# Reading a nanobody interface on an McjB-domain protein

A phenylalanine projects from a helix of the target, a Microcin J25-processing protein McjB C-terminal domain-containing protein from Francisellaceae. All three CDR loops of a 120-residue nanobody meet at this residue. All structures and binding effects described here are computed predictions, and none has been measured.

Target sequence: MIIQKVYRKLRTATKMPLKKKVWFIILYPISGIGRFASLVLSLKKIFWYLGYTHGNAQLCIPASEEQLILAYKISKTATLVSKYVPWESKCLIDAIMVKTLLKYYKIPYVIHIGMIKTNEENKPFMGHAWVKVADQIVIGGDGQGCKNYSINCTITSINFKTKA

Starting nanobody: EVQLVESGGGLVQAGGSLRLSCAASGFSVSDALLDWYRQAPGKQRVVVASIDPLDDTNYSNSVKGRFTISRDNAKNTVYLQMNSLKPEDTAVYYCAALVLSNTRPPEYYWGQGTQVTVSS

Computed backbone of the complex, before any changes:
């Protein structure tokens, strides 16, 4: 059973395009490091890695169409990694993975942390993190845009608070 | 169990000062996004101050320069120092936390509120 599951995962990896294989190999250990950090490190260190905070500001940083297409491809690979890792990979870990490659490719990003409306009567809202490039959510979206989300913290790749 | 308990509200004359406290239990204030909200009579609850895990603070335009949010991780307490108070600051003030602990689902918690009344 475990050997068969490993075999199926290895076959899937060998059929991916080369660039996606490289991203997968890089993001897989980053997910593990992110999971470990979420268990042992303070949230301050995680936020420091993610970028510059701007309170609950609703921000959009322009990006080229090519950057947005690349960001979607990175995000799809991060989603795939989240399915394959043996540990729990939550929205904050997804943000860590995607941010890491977006920063490497110098793609400007915005991360929102806030609340999303649920269908559960006892807990109508859950905490959530989602990543935007330009005006598009590339990971963590609900398929409905931002209408069900409220923002408590905005983290950006560019510092808007500090004078140059 | 998560609890937020506000204190320090009361009656104060315009131009005066008041310090609100919010004692947290069941989580560390260093692991949360922390807000102060207020609700004036007949109005909706609005955020007035926020502080994040990096100690970055943000304020609404109506209180900027007069209010200061801070936290004391050792006492697990969040503060709102309110200076130069105006009658329009009269409201129930709520402490709120979005707790991002890895051992619980992320959830948003409210305190019971504390009344602040500013007389002219």
């Amino acid at each position: 059973m475990i050997i068969q599951k490993v075999y199926r995962k290895l076959r899937t990896a060998t059929k991916m395009p080369l660039k996606k294989k490289v991203w997968f190999i890089i993001l897989y250990p980053i997910s593990g490091i992110g999971r470990f950090a979420s268990l042992v490190l303070s949230l301050k260190k995680i936020f420091w890695y993610l970028g510059y905070t701007h309170g609950n500001a609703q921000l959009c940083i322009p990006a080229s169409e090519e950057q947005l297409i690349l960001a979607y491809k990175i995000s799809k690979t991060a989603t795939l990694v989240s399915k394959y890792v043996p540990w729990e990979s939550k929205c904050l870990i997804d943000a860590i993975m995607v941010k890491t490659l977006l920063k490497y490719y110098k793609i400007p990003y915005v991360i929102h942390i806030g609340m999303i409306k649920t269908n559960e009567e006892n807990k109508p809202f859950m905490g959530h993190a989602w990543v935007k490039v330009a005006d598009q959510i590339v990971i963590g979206g609900d398929g409905q845009g931002c209408k069900n989300y409220s923002i408590n913290c905005t983290i950006t790749s560019i510092n808007f608070k500090t004078k140059a | 169990e998560v609890q937020l308990v506000e204190s320090g509200g009361g009656l104060v004359q315009a131009g005066g000062s008041l310090r609100l406290s919010c004692a947290a239990s069941g989580f560390s204030v260093s692991d949360a996004l922390l807000d102060w909200y207020r609700q004036a009579p007949g109005k909706q609850r609005v955020v007035v101050a926020s502080i994040d895990p990096l100690d970055d603070t943000n304020y609404s335009n109506s209180v900027k320069g007069r209010f200061t949010i801070s936290r004391d991780n050792a006492k697990n307490t969040v503060y709102l120092q309110m200076n130069s108070l105006k009658p329009e600051d009269t409201a129930v003030y709520y402490c709120a936390a979005l707790v991002l602990s890895n051992t619980r689902p992320p959830e948003y918690y409210w305190g019971q509120g504390t009344q602040v009344t500013v007389s002219s």

Numbering runs sequentially along each chain and follows no antibody scheme. The phenylalanine is target F47, and binder L33, P53, L54 and L100 rest against it. Binder D52 and D56 hydrogen-bond to target T53, while CDR3 reaches strand residues that include target G114, M115 and G127.

Each step compares a variant with the reference, the best design so far, which at first is the starting nanobody. All substitutions are in the binder.

## 1. N58Y

With N58Y on the binder, predicted binding goes up against the reference. In CDR2, asparagine touches only target G55. Tyrosine keeps that contact, lies against target H54 and hydrogen-bonds to T53, including its backbone. The longer side chain probably suits this strand because it offers both a flat ring and a polar tip. N58Y is carried forward.

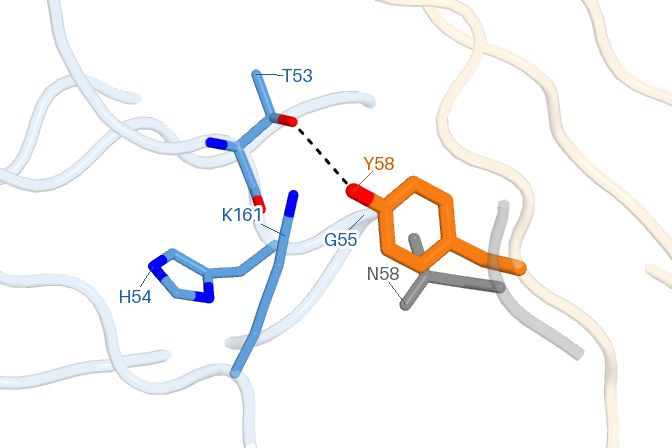
N58Y beside target T53, H54, G55 and K161, with the old side chain gray, the new one orange and target residues blue. In every panel, a dashed line is a polar contact in that particular model; the discussion ignores those that don't recur across predictions.

## 2. P53I

The predicted affinity conferred by P53I trails that of the reference by a wide margin. This CDR2 proline sits against target L43 and F47. Isoleucine touches both and also K44, and binder D31 settles against L43, but binder L33 loses target I113. Proline's compact, rigid ring may hold the loop in a shape that suits its neighbors, and it stays.

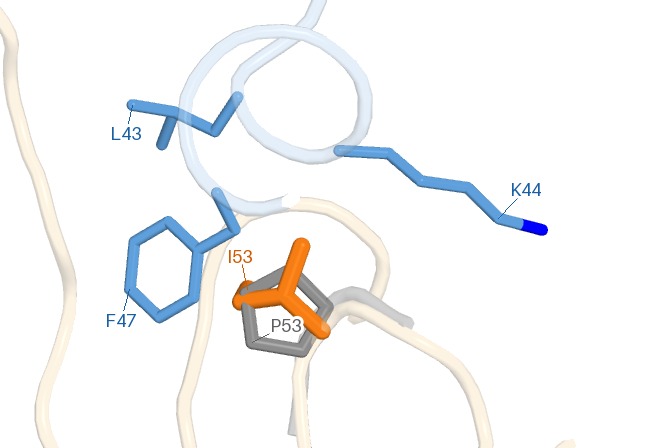
P53I with target L43, K44 and F47.

## 3. L54Q

Here is what L54Q is predicted to do to this binder: it lowers affinity sharply. The CDR2 leucine nestles among target K44, F47 and W48. The glutamine variant cannot be placed reliably, so its contacts are unknown. A long polar side chain is plausibly a poor partner for this aromatic patch. The reference keeps leucine.

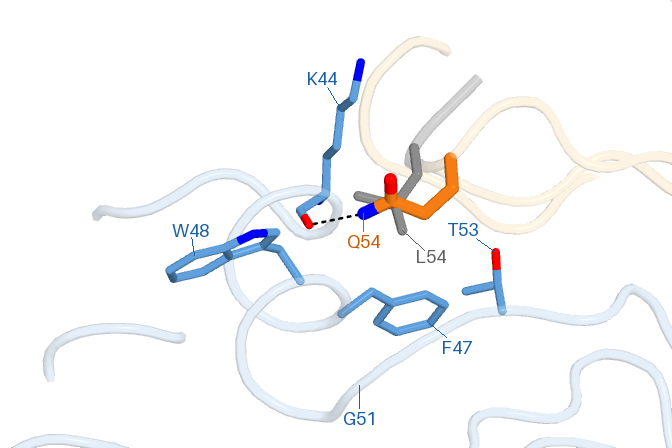
L54Q near target K44, F47 and W48.

## 4. S28T and L54Q

Taken together, S28T and L54Q seem to hurt predicted binding badly. Binder S28, in CDR1, has no lasting contact with the target, whereas L54 covers the aromatic patch. No dependable bound arrangement emerges. Since L54Q alone causes a large drop, this pair says little about S28T beyond its failure to compensate. Neither is kept.

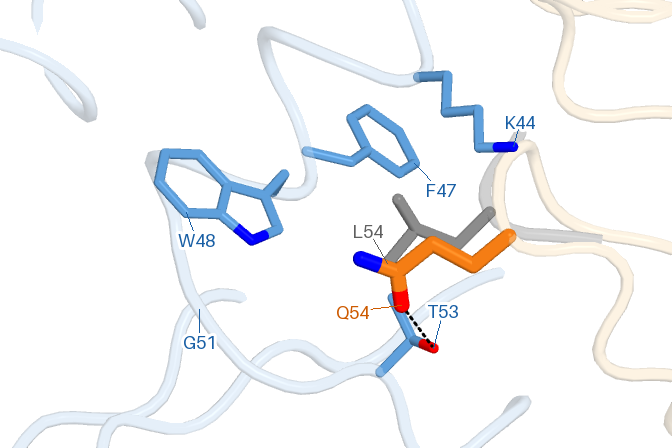
The L54Q site of this pair, with target K44, F47, W48, G51 and T53.

## 5. N102L

N102L on the binder sends computed binding up relative to the reference. The CDR3 asparagine hydrogen-bonds to the backbone of target S38 and touches S38 and L39. Leucine instead reaches target I46, L92 and I93, a cluster of aliphatic helix residues. Burying that nonpolar surface apparently outweighs the lost hydrogen bond. N102L joins N58Y in the reference.

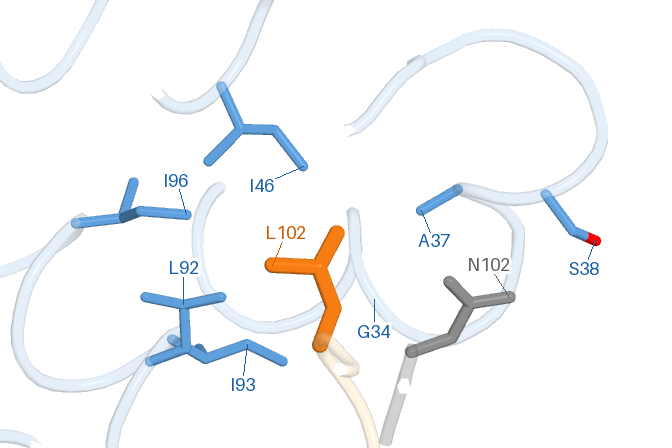
N102L among target S38, I46, L92, I93 and their neighbors.

## 6. P53I and L54Q

The modelled affinity with P53I and L54Q falls short of the reference's. Isoleucine trades proline's contact with target L43 for K44 and keeps F47. Glutamine hydrogen-bonds to the K44 backbone but gives up leucine's hold on F47 and W48. Although binder D31 gains target L43, binder L33 leaves F47, D52 no longer rests on T53, and Y58 loses its bond to the T53 backbone.

The drop is milder than for either substitution alone against the earlier reference, which the contacts do not explain. The pair is set aside.

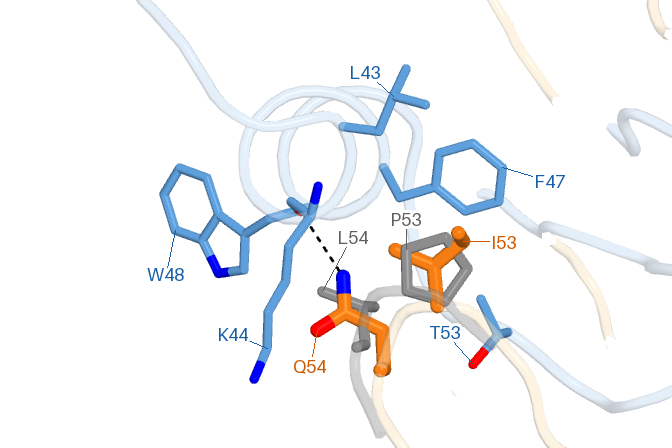
P53I and L54Q with target L43, K44, F47, W48 and T53.

## 7. L102Y

Here is the expected effect of L102Y: it lowers affinity greatly. Tyrosine retains target I46 but lies against S38 and L43 in place of L92 and I93. Its ring may be too bulky for the space that leucine occupies between the helices. Leucine remains.

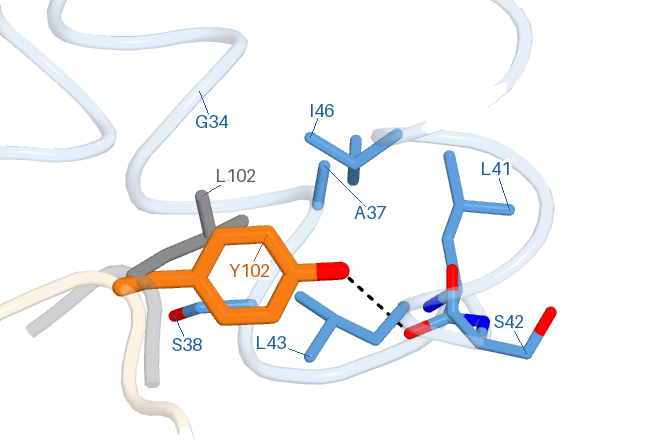
L102Y near target G34, S38, L43 and I46.

## 8. L98D

A quick look at L98D: it seems to do heavy damage to predicted binding. This CDR3 leucine lies over target G114 and N152, while the aspartate variant yields no trustworthy placement. A likely cause is the cost of stripping water from a charged group where a nonpolar one sat. The substitution is dropped.

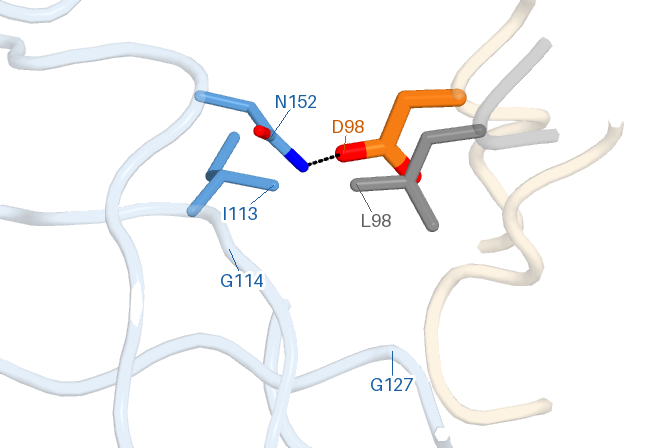
L98D with target I113, G114, G127 and N152.

## 9. L102S

With L102S on the binder, modelled binding goes down against the reference. Serine touches target S38, and its backbone hydrogen-bonds to R35, but the contacts with I46, L92 and I93 disappear. Asparagine, tyrosine and serine all miss L92 and I93 and all rank below leucine, which suggests that reaching those residues matters. L102 is retained.

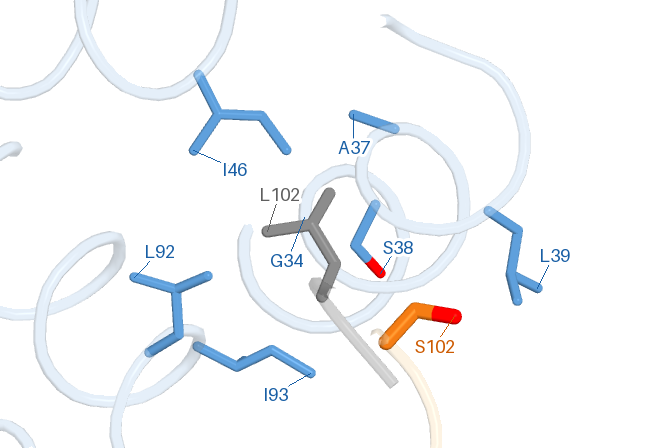
L102S amid target S38, I46, L92 and I93.

## 10. L98P

The computed affinity conferred by L98P lags behind that of the reference. Proline gives up target G114 and N152 and finds no stable replacement, and binder L33 loses target I113 and N152. New hydrogen bonds, from binder D31 to the target L43 backbone and from binder Y108 to N152, do not make up the difference. Proline may be too short here, or may bend the base of CDR3. The reference is unchanged.

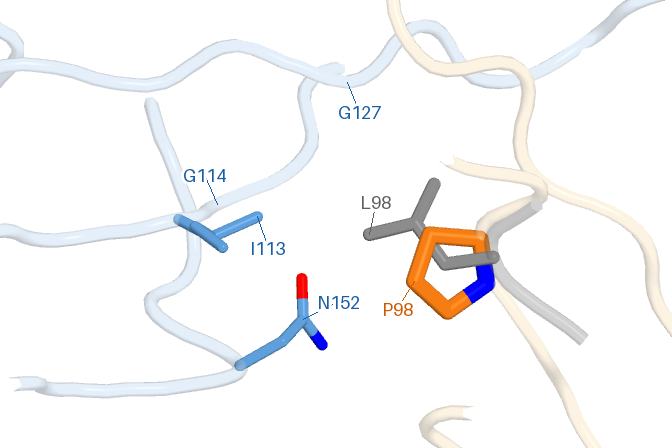
L98P beside target I113, G114, G127 and N152.

## 11. D31E

Here is what D31E does in the prediction: it leaves affinity about the same. The CDR1 aspartate only grazes target L43, and glutamate merely brushes S42 and L43. Lengthening a side chain at the rim while keeping its charge probably changes little for the target. D31 stays.

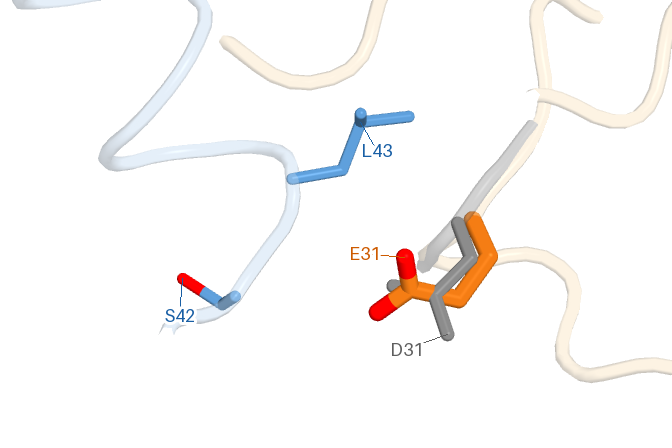
D31E next to target S42 and L43.

## 12. P53F

On inspection, P53F seems to hurt predicted binding. Like isoleucine, phenylalanine adds target K44 to L43 and F47. Binder D31 and L98 also gain target L43 and I113, respectively. However, binder L33 loses N152, L54 leaves F47, and D56 loses its hydrogen bond to T53. The larger residue appears to make room at its neighbors' expense, and proline is kept.

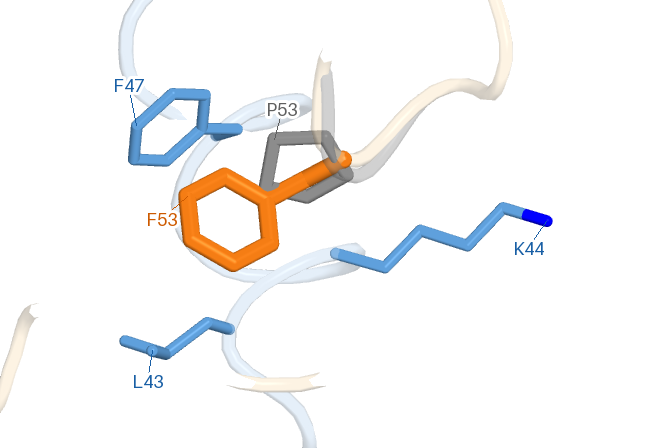
P53F with target L43, K44 and F47.

## 13. P53W and L100W

P53W and L100W on the binder take computed binding far below the reference. The original residues, from CDR2 and CDR3, both meet target L43 and F47. Two tryptophans may overcrowd that shared surface, but the variant's position on the target is too uncertain to show this. Neither substitution can be blamed individually, and neither is adopted.

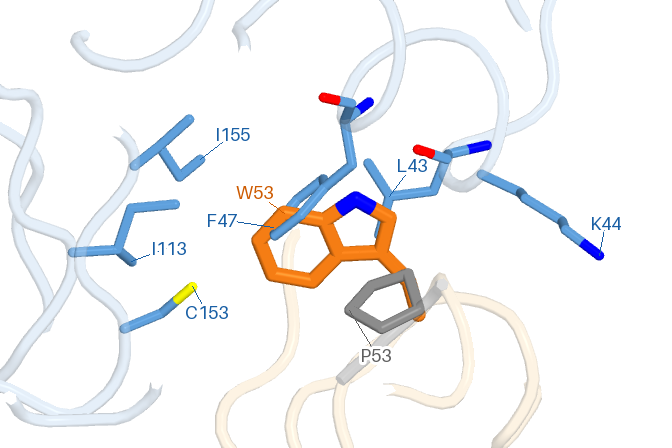
P53W, with the variant laid onto the earlier design's pose, near target L43, K44, F47 and I113.

## 14. L54T

The predicted affinity conferred by L54T roughly equals that of the reference. Threonine lets go of target K44 and W48 but still touches F47. Glutamine, in the one variant where it can be placed, loses F47, so this may be the contact that matters most at position 54. With no clear gain, leucine stays.

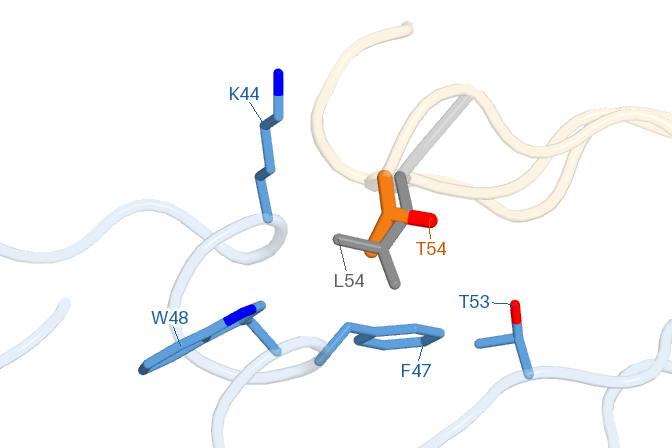
L54T alongside target K44, F47, W48 and T53.

## 15. P105M and Y108R

Here is what P105M and Y108R are predicted to do: together they raise affinity. Both lie in CDR3. Proline 105 only skims target K90 and G127, whereas methionine settles against K90, C91 and H128. Arginine 108 preserves tyrosine's contact with target M115 and adds a hydrogen bond to N152. Either long, flexible side chain could account for the gain, and no variant separates them. Both enter the reference.

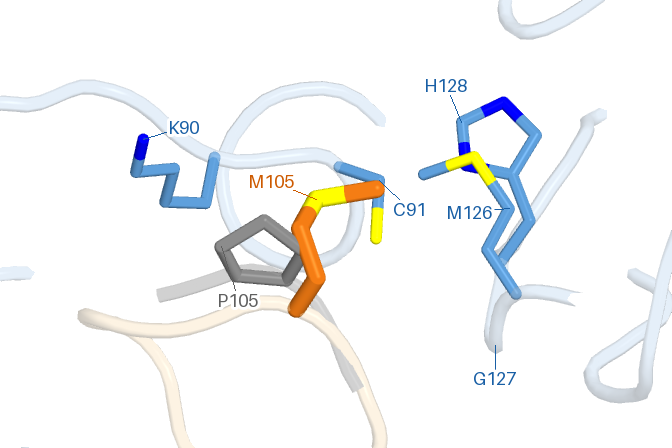
P105M with target K90, C91, M126, G127 and H128.

## 16. L33Y

A quick pass on L33Y: it seems to weaken modelled binding severely. This CDR1 leucine bridges target F47 on the helix and I113, N152 and C153 on the strands. Tyrosine keeps N152 and C153 and hydrogen-bonds to the N152 backbone, but loses F47 and I113. Binder L98 and L100 also part from target G114 and I113, respectively. The ring probably disrupts a closely fitted core, and leucine is retained.

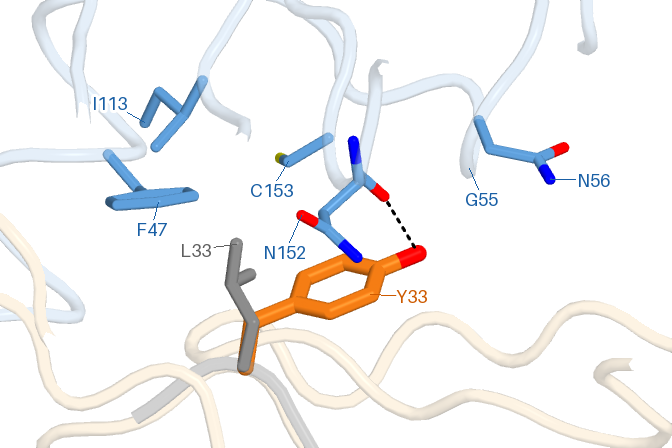
L33Y among target F47, I113, N152 and C153.

## The resulting design and what the target favors

The best design in the series carries N58Y, N102L, P105M and Y108R. It is predicted to bind far better than the starting nanobody, and its interface is modelled with confidence.

Final sequence: EVQLVESGGGLVQAGGSLRLSCAASGFSVSDALLDWYRQAPGKQRVVVASIDPLDDTYYSNSVKGRFTISRDNAKNTVYLQMNSLKPEDTAVYYCAALVLSLTRMPERYWGQGTQVTVSS

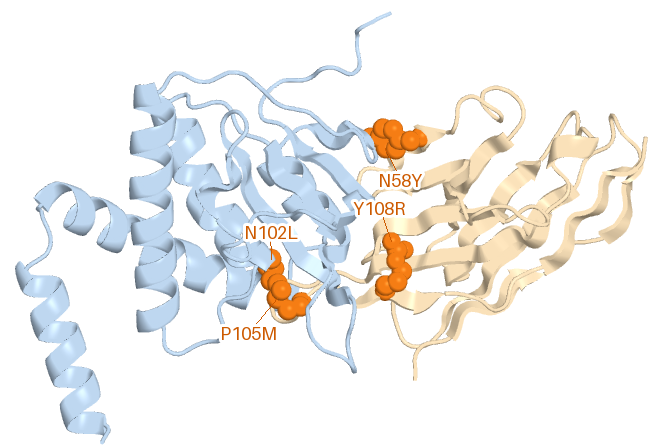
The whole final complex, with the target pale blue, the binder pale orange and side chains that differ from the start as orange spheres.

The predictions favor a compact, nonpolar core around target F47 and the adjacent strands, supplied by binder L33, P53, L54, L98 and L100. Proline is preferred at 53, and leucine at 33 and 98. Position 54 also accepts threonine, which still reaches F47.

Around that core, they favor tyrosine at binder 58, joining D52 and D56 in hydrogen bonds to target T53, and leucine at 102, reaching target I46, L92 and I93. Methionine at 105 and arginine at 108 are favored as a pair, extending CDR3's contacts toward target K90, H128 and N152.

The predictions argue against aromatic bulk at binder 33, 53 or 102, isoleucine at 53, glutamine at 54, aspartate or proline at 98, and small polar residues at 102. On this target, new hydrogen bonds accompany better predicted binding when the existing nonpolar contacts survive, and they do not compensate when those contacts are lost.